Side-chain replacements in a nanobody against a peptidase M15A domain

The target is a peptidase M15A C-terminal domain-containing protein, possibly represented by a single domain: MKTKDSSVETKFHPLLTSLLFSFDAMYRKWGGEITITSGSEHTTRHGKTSLHYATPACAVDTRIWDVIVSKGSLAGTIIHAQEQYEALLVMRDLFCKREGIPSSWIDVILEKDHIHTEYQPKREGS

The starting nanobody, numbered sequentially like the target: QVQLVESGGGLVQVGGSLRLSCVVSGSYSPGNPLGWYRQAPGKRREMVADIVGRLLWVYAGSVKGRFTISRDNAKKTSYLQMNNVKPEDTGVYYCRLRRRQSYWGQGTQVTVSS

All structures and binding changes described here are computed predictions, not experimental observations.

The first step makes V52Q/R96K, in the nanobody's CDR2 and CDR3. The starting design, which serves as the parent, cannot be placed reliably on the target, so neither old residue has known partners. The result is a predicted loss. The variant's placement is just as uncertain, leaving no contacts to explain it.

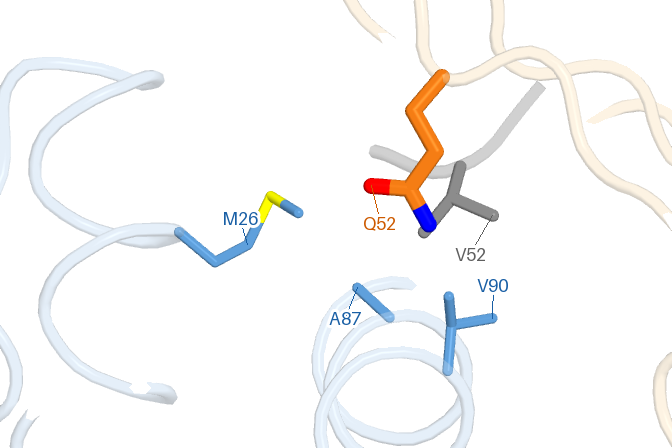
V52Q near target M26, A87 and V90, with the old side chain in gray, the new in orange and target residues in blue. Here and below, any dashes link polar atoms that lie close in one sampled model; some don't hold up in repeat predictions, and the text doesn't count them.

Next, G53V adds a branched side chain to a CDR2 glycine with no assignable contacts. This variant is predicted to bind more weakly and also lacks a dependable pose. Valine may restrict a backbone that needs glycine's freedom.

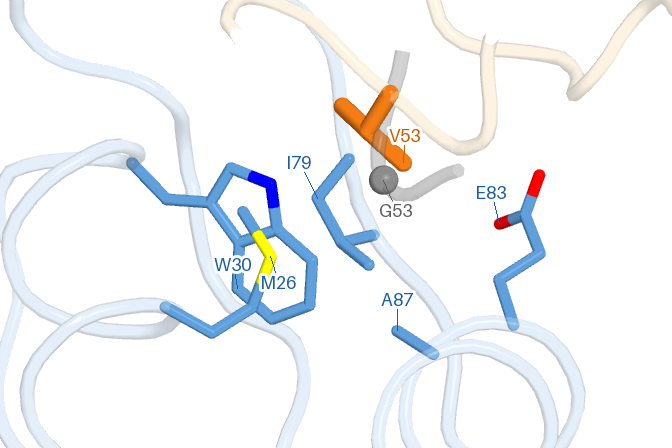
G53V with target M26, W30, I79, E83 and A87.

R54K exchanges the neighboring arginine, whose partners are likewise unknown, for another positive residue. A predicted loss follows. No binding mode emerges to explain it, but charge alone is apparently not all that arginine supplies.

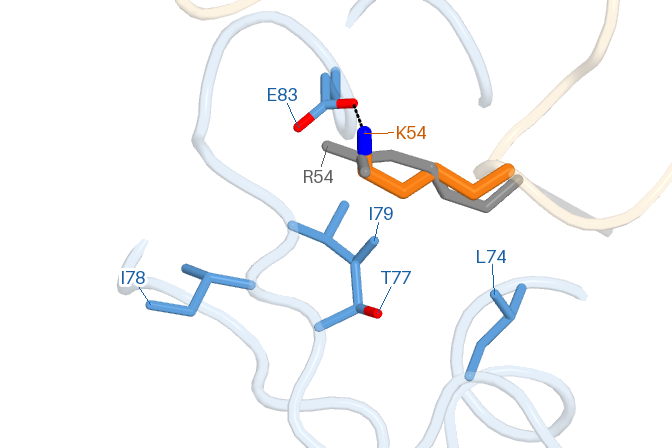
R54K beside target L74, T77, I79 and E83.

P33K/R98N replaces a CDR1 proline and a CDR3 arginine, neither with established contacts. The nanobody is predicted to bind more weakly. Its position remains unresolved, and the starting design stays the parent.

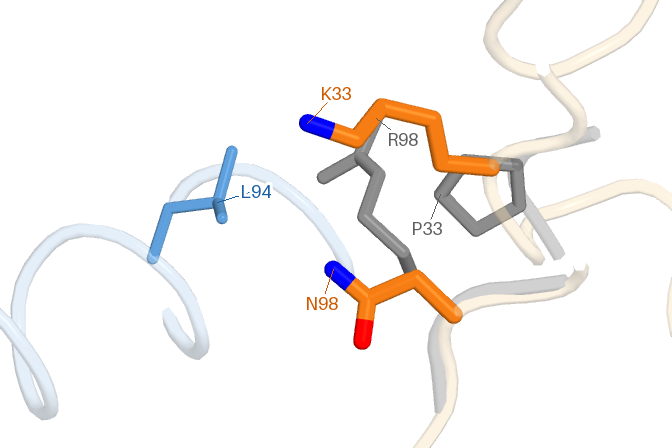
P33K/R98N in an overlay of the two designs, with target L94.

The same two residues are then changed by P33A/R98Y. This brings a large predicted gain, and the variant becomes the parent. The nanobody now has a defined pose, with the A33 backbone hydrogen-bonded to target E86 and Y98 lying against target E86 and V90, on one helix. Removing proline frees a backbone NH, while an aromatic ring can cover exposed helix surface. Either could contribute, and this step does not separate them.

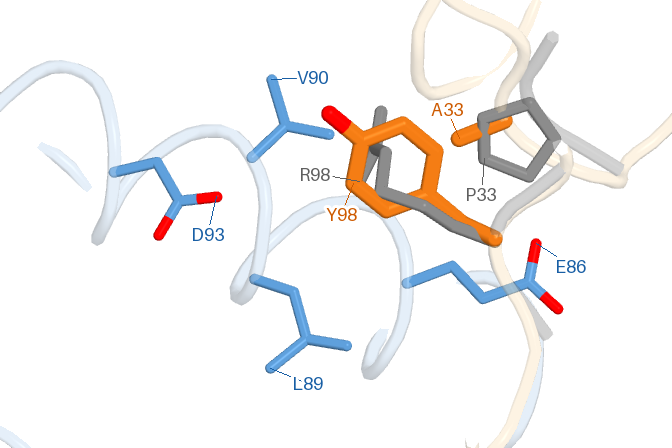
P33A/R98Y in an overlay of the two designs, with target E86, L89, V90 and D93.

V52A shortens a CDR2 side chain that rests on target A87 and V90. The outcome is a predicted gain, and the replacement is carried forward. Alanine keeps both partners while its neighbors adjust: binder R54 packs against target I79 instead of E83, and binder L55 takes over from L56 against target K29. The smaller side chain plausibly lets the loop settle more comfortably on the helix.

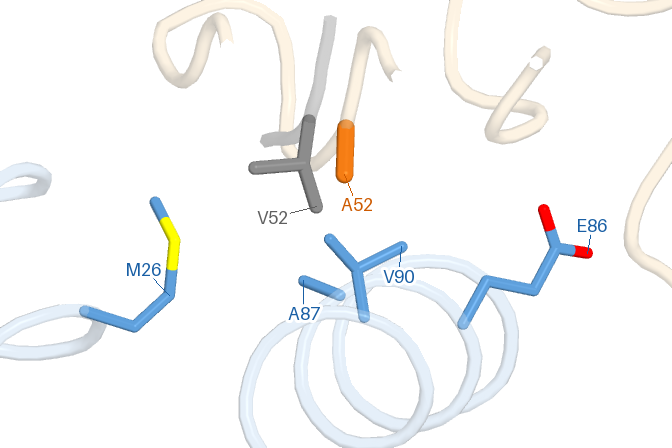
V52A among target M26, E86, A87 and V90.

In P30S/L56M, the CDR1 proline has no persistent contact with the target, whereas the CDR2 leucine lies against target M26 and M91. The variant is predicted to bind more weakly than the parent. S30 makes no lasting contact either, and M56 extends its reach to target A25 and K29. However, binder N32 and A33 lose their hydrogen bonds to target E86, and binder A52 leaves target A87. These losses may outweigh the added packing, though either replacement could cause them.

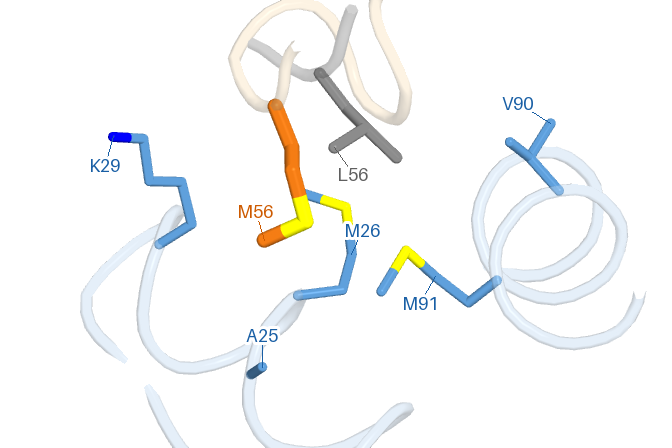
L56M with target A25, M26, K29, V90 and M91.

V58I adds one carbon to a CDR2 valine that touches target L94. Modest as the change is, it produces a large predicted loss, and the variant no longer has a reliable pose. The parent's contacts do not explain so strong a response.

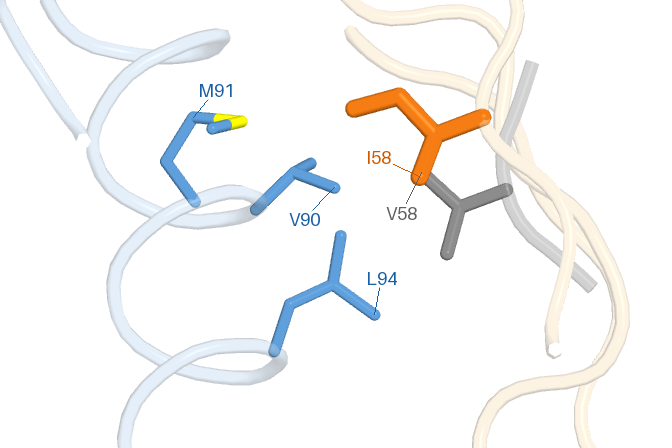
V58I near target V90, M91 and L94.

G53K/Y98K puts lysine at two interface positions. The G53 backbone hydrogen-bonds to target W30, and the Y98 ring sits on target E86 and V90. The design is predicted to bind much more weakly, with no settled orientation. Lysine could crowd the glycine site or substitute poorly for the flat ring, despite the acidic target residues nearby.

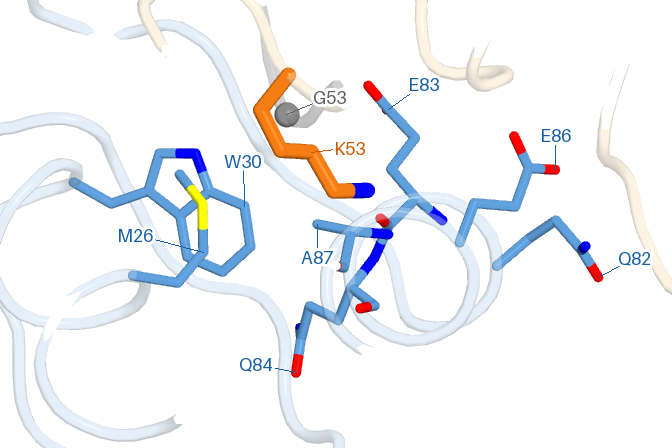
G53K in an overlay of the two designs, with target M26, W30, E83, E86 and A87.

A33L/D50E enlarges two residues facing the same target helix. A33 both packs against target E86 and hydrogen-bonds to it through the backbone, while D50 in CDR2 contacts target V90. A large predicted loss results, and the pose becomes uncertain. There may be too little room for a longer side chain at one or both sites.

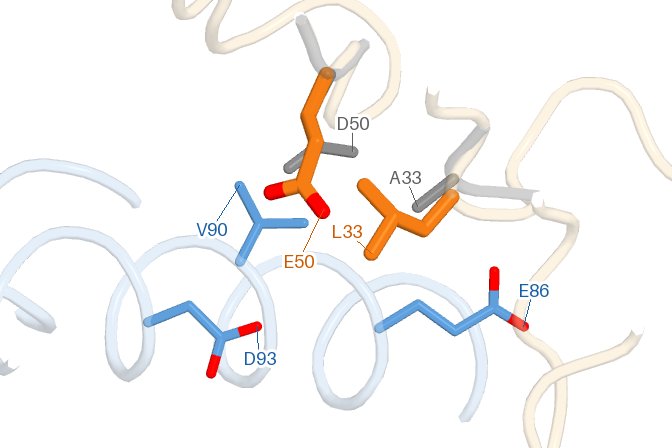
A33L/D50E in an overlay of the two designs, with target E86, V90 and D93.

G53A/L55G alters the glycine bonded to target W30 and a CDR2 leucine that lies across target K29, W30 and L74. This nanobody is predicted to bind far more weakly and cannot be positioned with confidence. Deleting the leucine side chain would uncover a largely nonpolar patch, and even a methyl group at position 53 might disturb the loop.

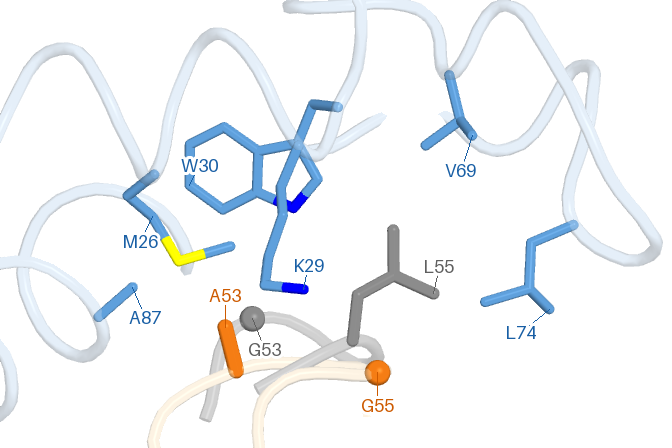
G53A/L55G in an overlay of the two designs, with target M26, K29, W30, V69 and L74.

The next step is R54K/L56S. In the parent, R54 runs along target T77 and I79 and forms a salt bridge with target E83, while L56 meets target M26 and M91. Together the replacements give a large predicted loss and no dependable pose. Serine is probably too small and polar to cover the methionines. Lysine lacks arginine's broad guanidinium group, which may matter given that R54K alone was also unfavorable in the starting design.

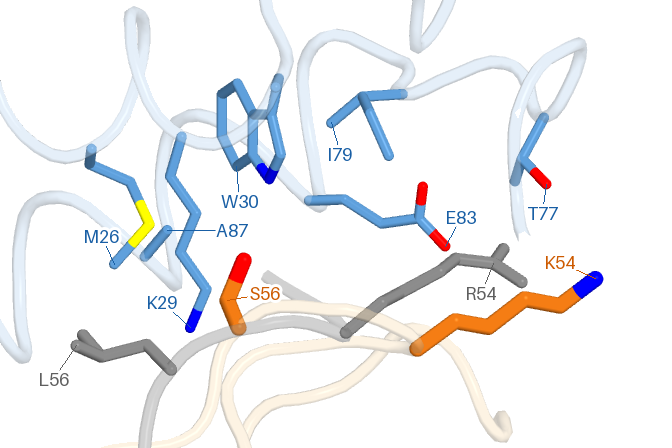
R54K/L56S with target M26, K29, W30, T77, I79 and E83.

D50R/G53I reverses the charge of the residue against target V90 and adds bulk to the glycine at target W30. The variant is predicted to bind much more weakly, and its placement is unresolved. Crowding at either site is plausible. Every replacement of G53 so far has accompanied a predicted loss, although only valine was tried alone.

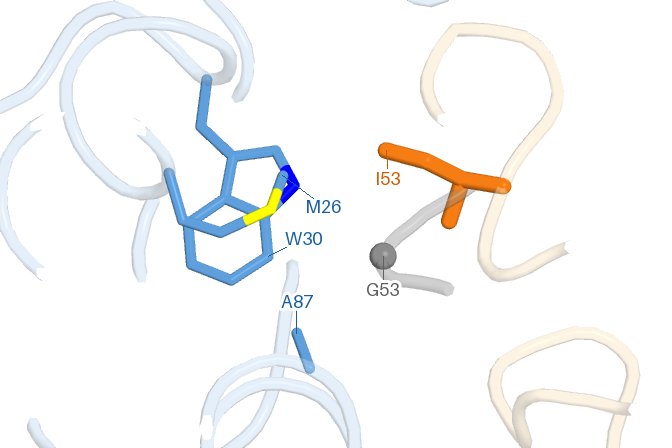
G53I in an overlay of the two designs, with target M26, W30 and A87.

V58I/R96K combines two replacements seen earlier. V58 touches target L94, and R96 forms a salt bridge with target D93. The pair yields a predicted gain and becomes the parent. I58 and K96 keep those same interactions. Elsewhere, binder R99 gains a salt bridge to target E86, binder R100 shifts from target L110 to I109, and binder L56 trades target M91 for K29. Since V58I alone gave a large predicted loss in the same parent, its effect appears to depend on position 96. The lysine may let CDR3 sit differently, but R96K was never tested by itself.

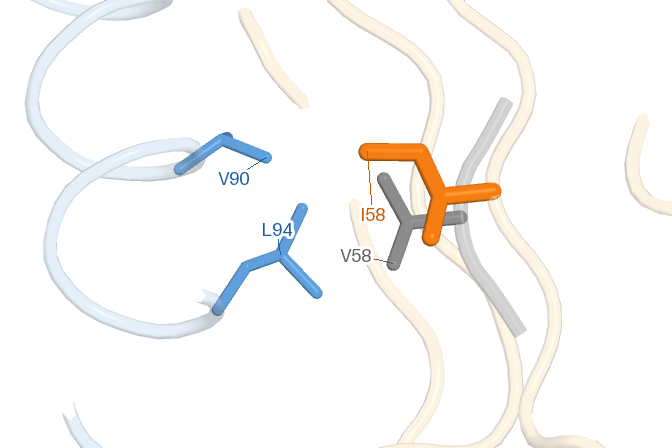
V58I beside target V90 and L94.

Y98R/R100A changes two CDR3 residues. Y98 now rests on target L89 and V90, while R100 forms a salt bridge with target D107 and lies against target I109. The step ends in a large predicted loss, without a reliable pose. It removes both an aromatic contact and a charge pair, and either could be responsible.

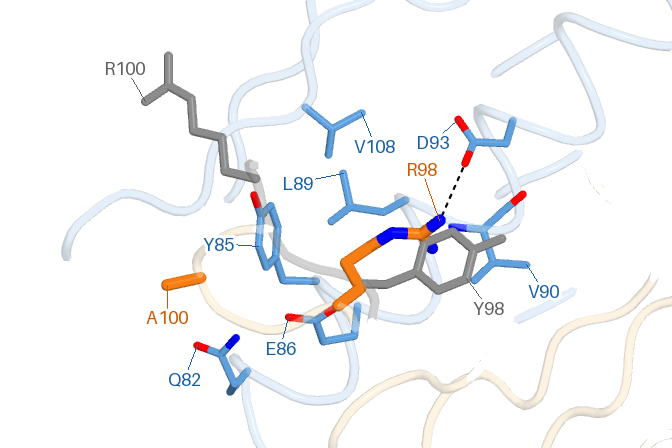
Y98R/R100A with target Y85, E86, L89, V90 and D93.

Y98R is then made alone, returning the tyrosine on target L89 and V90 to the starting arginine. The nanobody is predicted to bind far more weakly and again has no defined placement. Replacing the tyrosine is therefore enough to undo the pose, probably because its ring covers these aliphatic side chains better than a flexible, charged residue can.

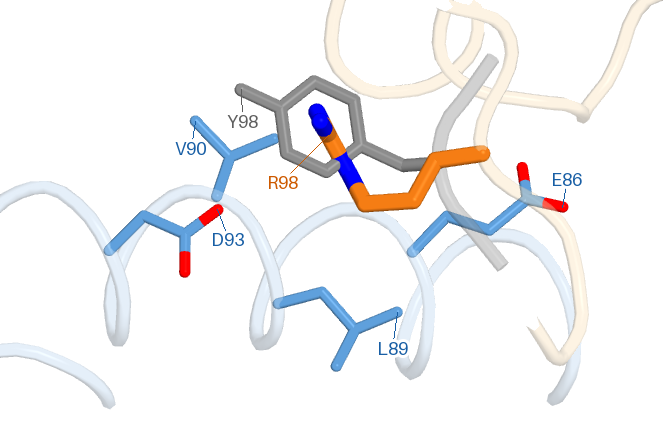
Y98R with target E86, L89, V90 and D93.

G31Y/L56R involves a CDR1 glycine that only grazes target E83 and E86, and the leucine now lying on target M26 and K29. A large predicted loss follows, leaving the binding mode uncertain. Arginine would bring a positive charge close to target K29 and onto a nonpolar contact, while tyrosine may not fit in the glycine's space.

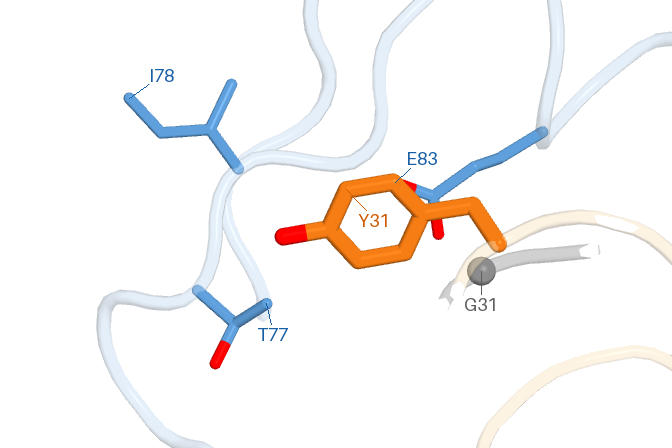
G31Y in an overlay of the two designs, with target T77, I78 and E83.

G31R/Y98H changes the same peripheral glycine along with the tyrosine against target L89 and V90. The design is predicted to bind much more weakly, and no credible pose remains. Histidine's smaller, more polar ring may cover the helix less well. Arginine might have paired with the nearby target glutamates, but its own effect cannot be separated out.

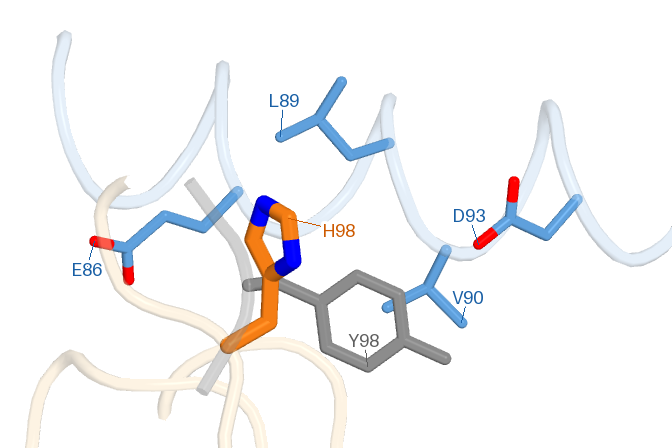
Y98H with target E86, L89, V90 and D93.

L56Q/R100I makes the residue on target M26 and K29 polar, and the one on target D107 and I109 nonpolar. The result is a large predicted loss, with the nanobody's position undetermined. Glutamine is probably a poorer partner for methionine, and isoleucine cannot form the salt bridge to target D107.

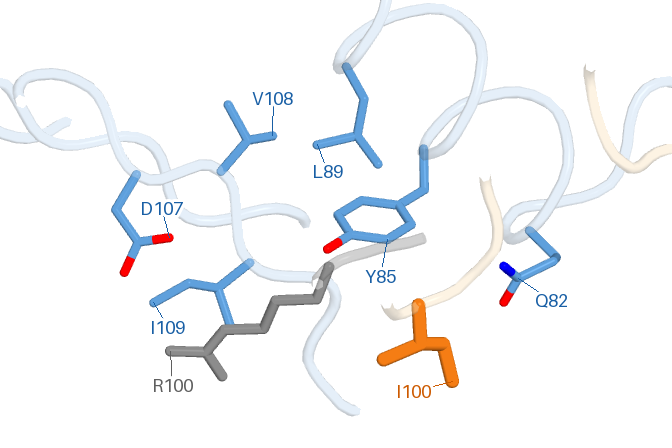
R100I in an overlay of the two designs, with target Y85, L89, D107 and I109.

The best design is thus the parent established by V58I/R96K. It carries P33A/V52A/V58I/R96K/R98Y, has a confidently modelled interface, and is predicted to bind much more tightly than the starting nanobody.

Its sequence is: QVQLVESGGGLVQVGGSLRLSCVVSGSYSPGNALGWYRQAPGKRREMVADIAGRLLWIYAGSVKGRFTISRDNAKKTSYLQMNNVKPEDTGVYYCKLYRRQSYWGQGTQVTVSS

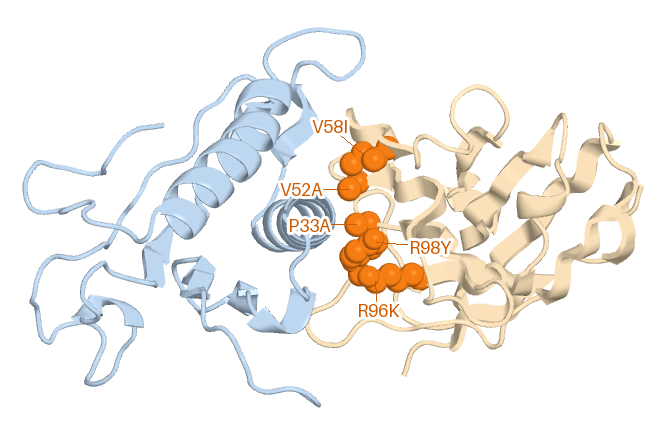
The final complex, with the target in pale blue, the nanobody in pale orange and side chains that differ from the start as orange spheres.

The predictions favor a binder that covers the nonpolar face of the target helix running from E83 to L94 and meets the acidic residues around it. The clearest preferences, each backed by a single replacement, are tyrosine at binder position 98, over target L89 and V90, and a small alanine at 52, against target A87 and V90. Isoleucine at 58, on target L94, is favored in the company of lysine at 96, which pairs with target D93, but not with arginine there.

The rest of the CDR2 contact is best kept as modelled: D50 against target V90, glycine at 53 bonded to target W30, and leucines at 55 and 56 over target M26, K29, W30 and L74. Binder N32 and the A33 backbone hydrogen-bond to target E86, and binder arginines 54, 99 and 100 pair with target E83, E86 and D107, respectively.

The predictions argue against added bulk at binder positions 31, 33, 50 and 53, polar or charged residues at 56, and loss of L55, R54 or R100, although most of this evidence comes from paired replacements. Nearby acidic residues do not make positive charge useful everywhere: at position 98, the predicted preference is for tyrosine's ring over arginine's charge.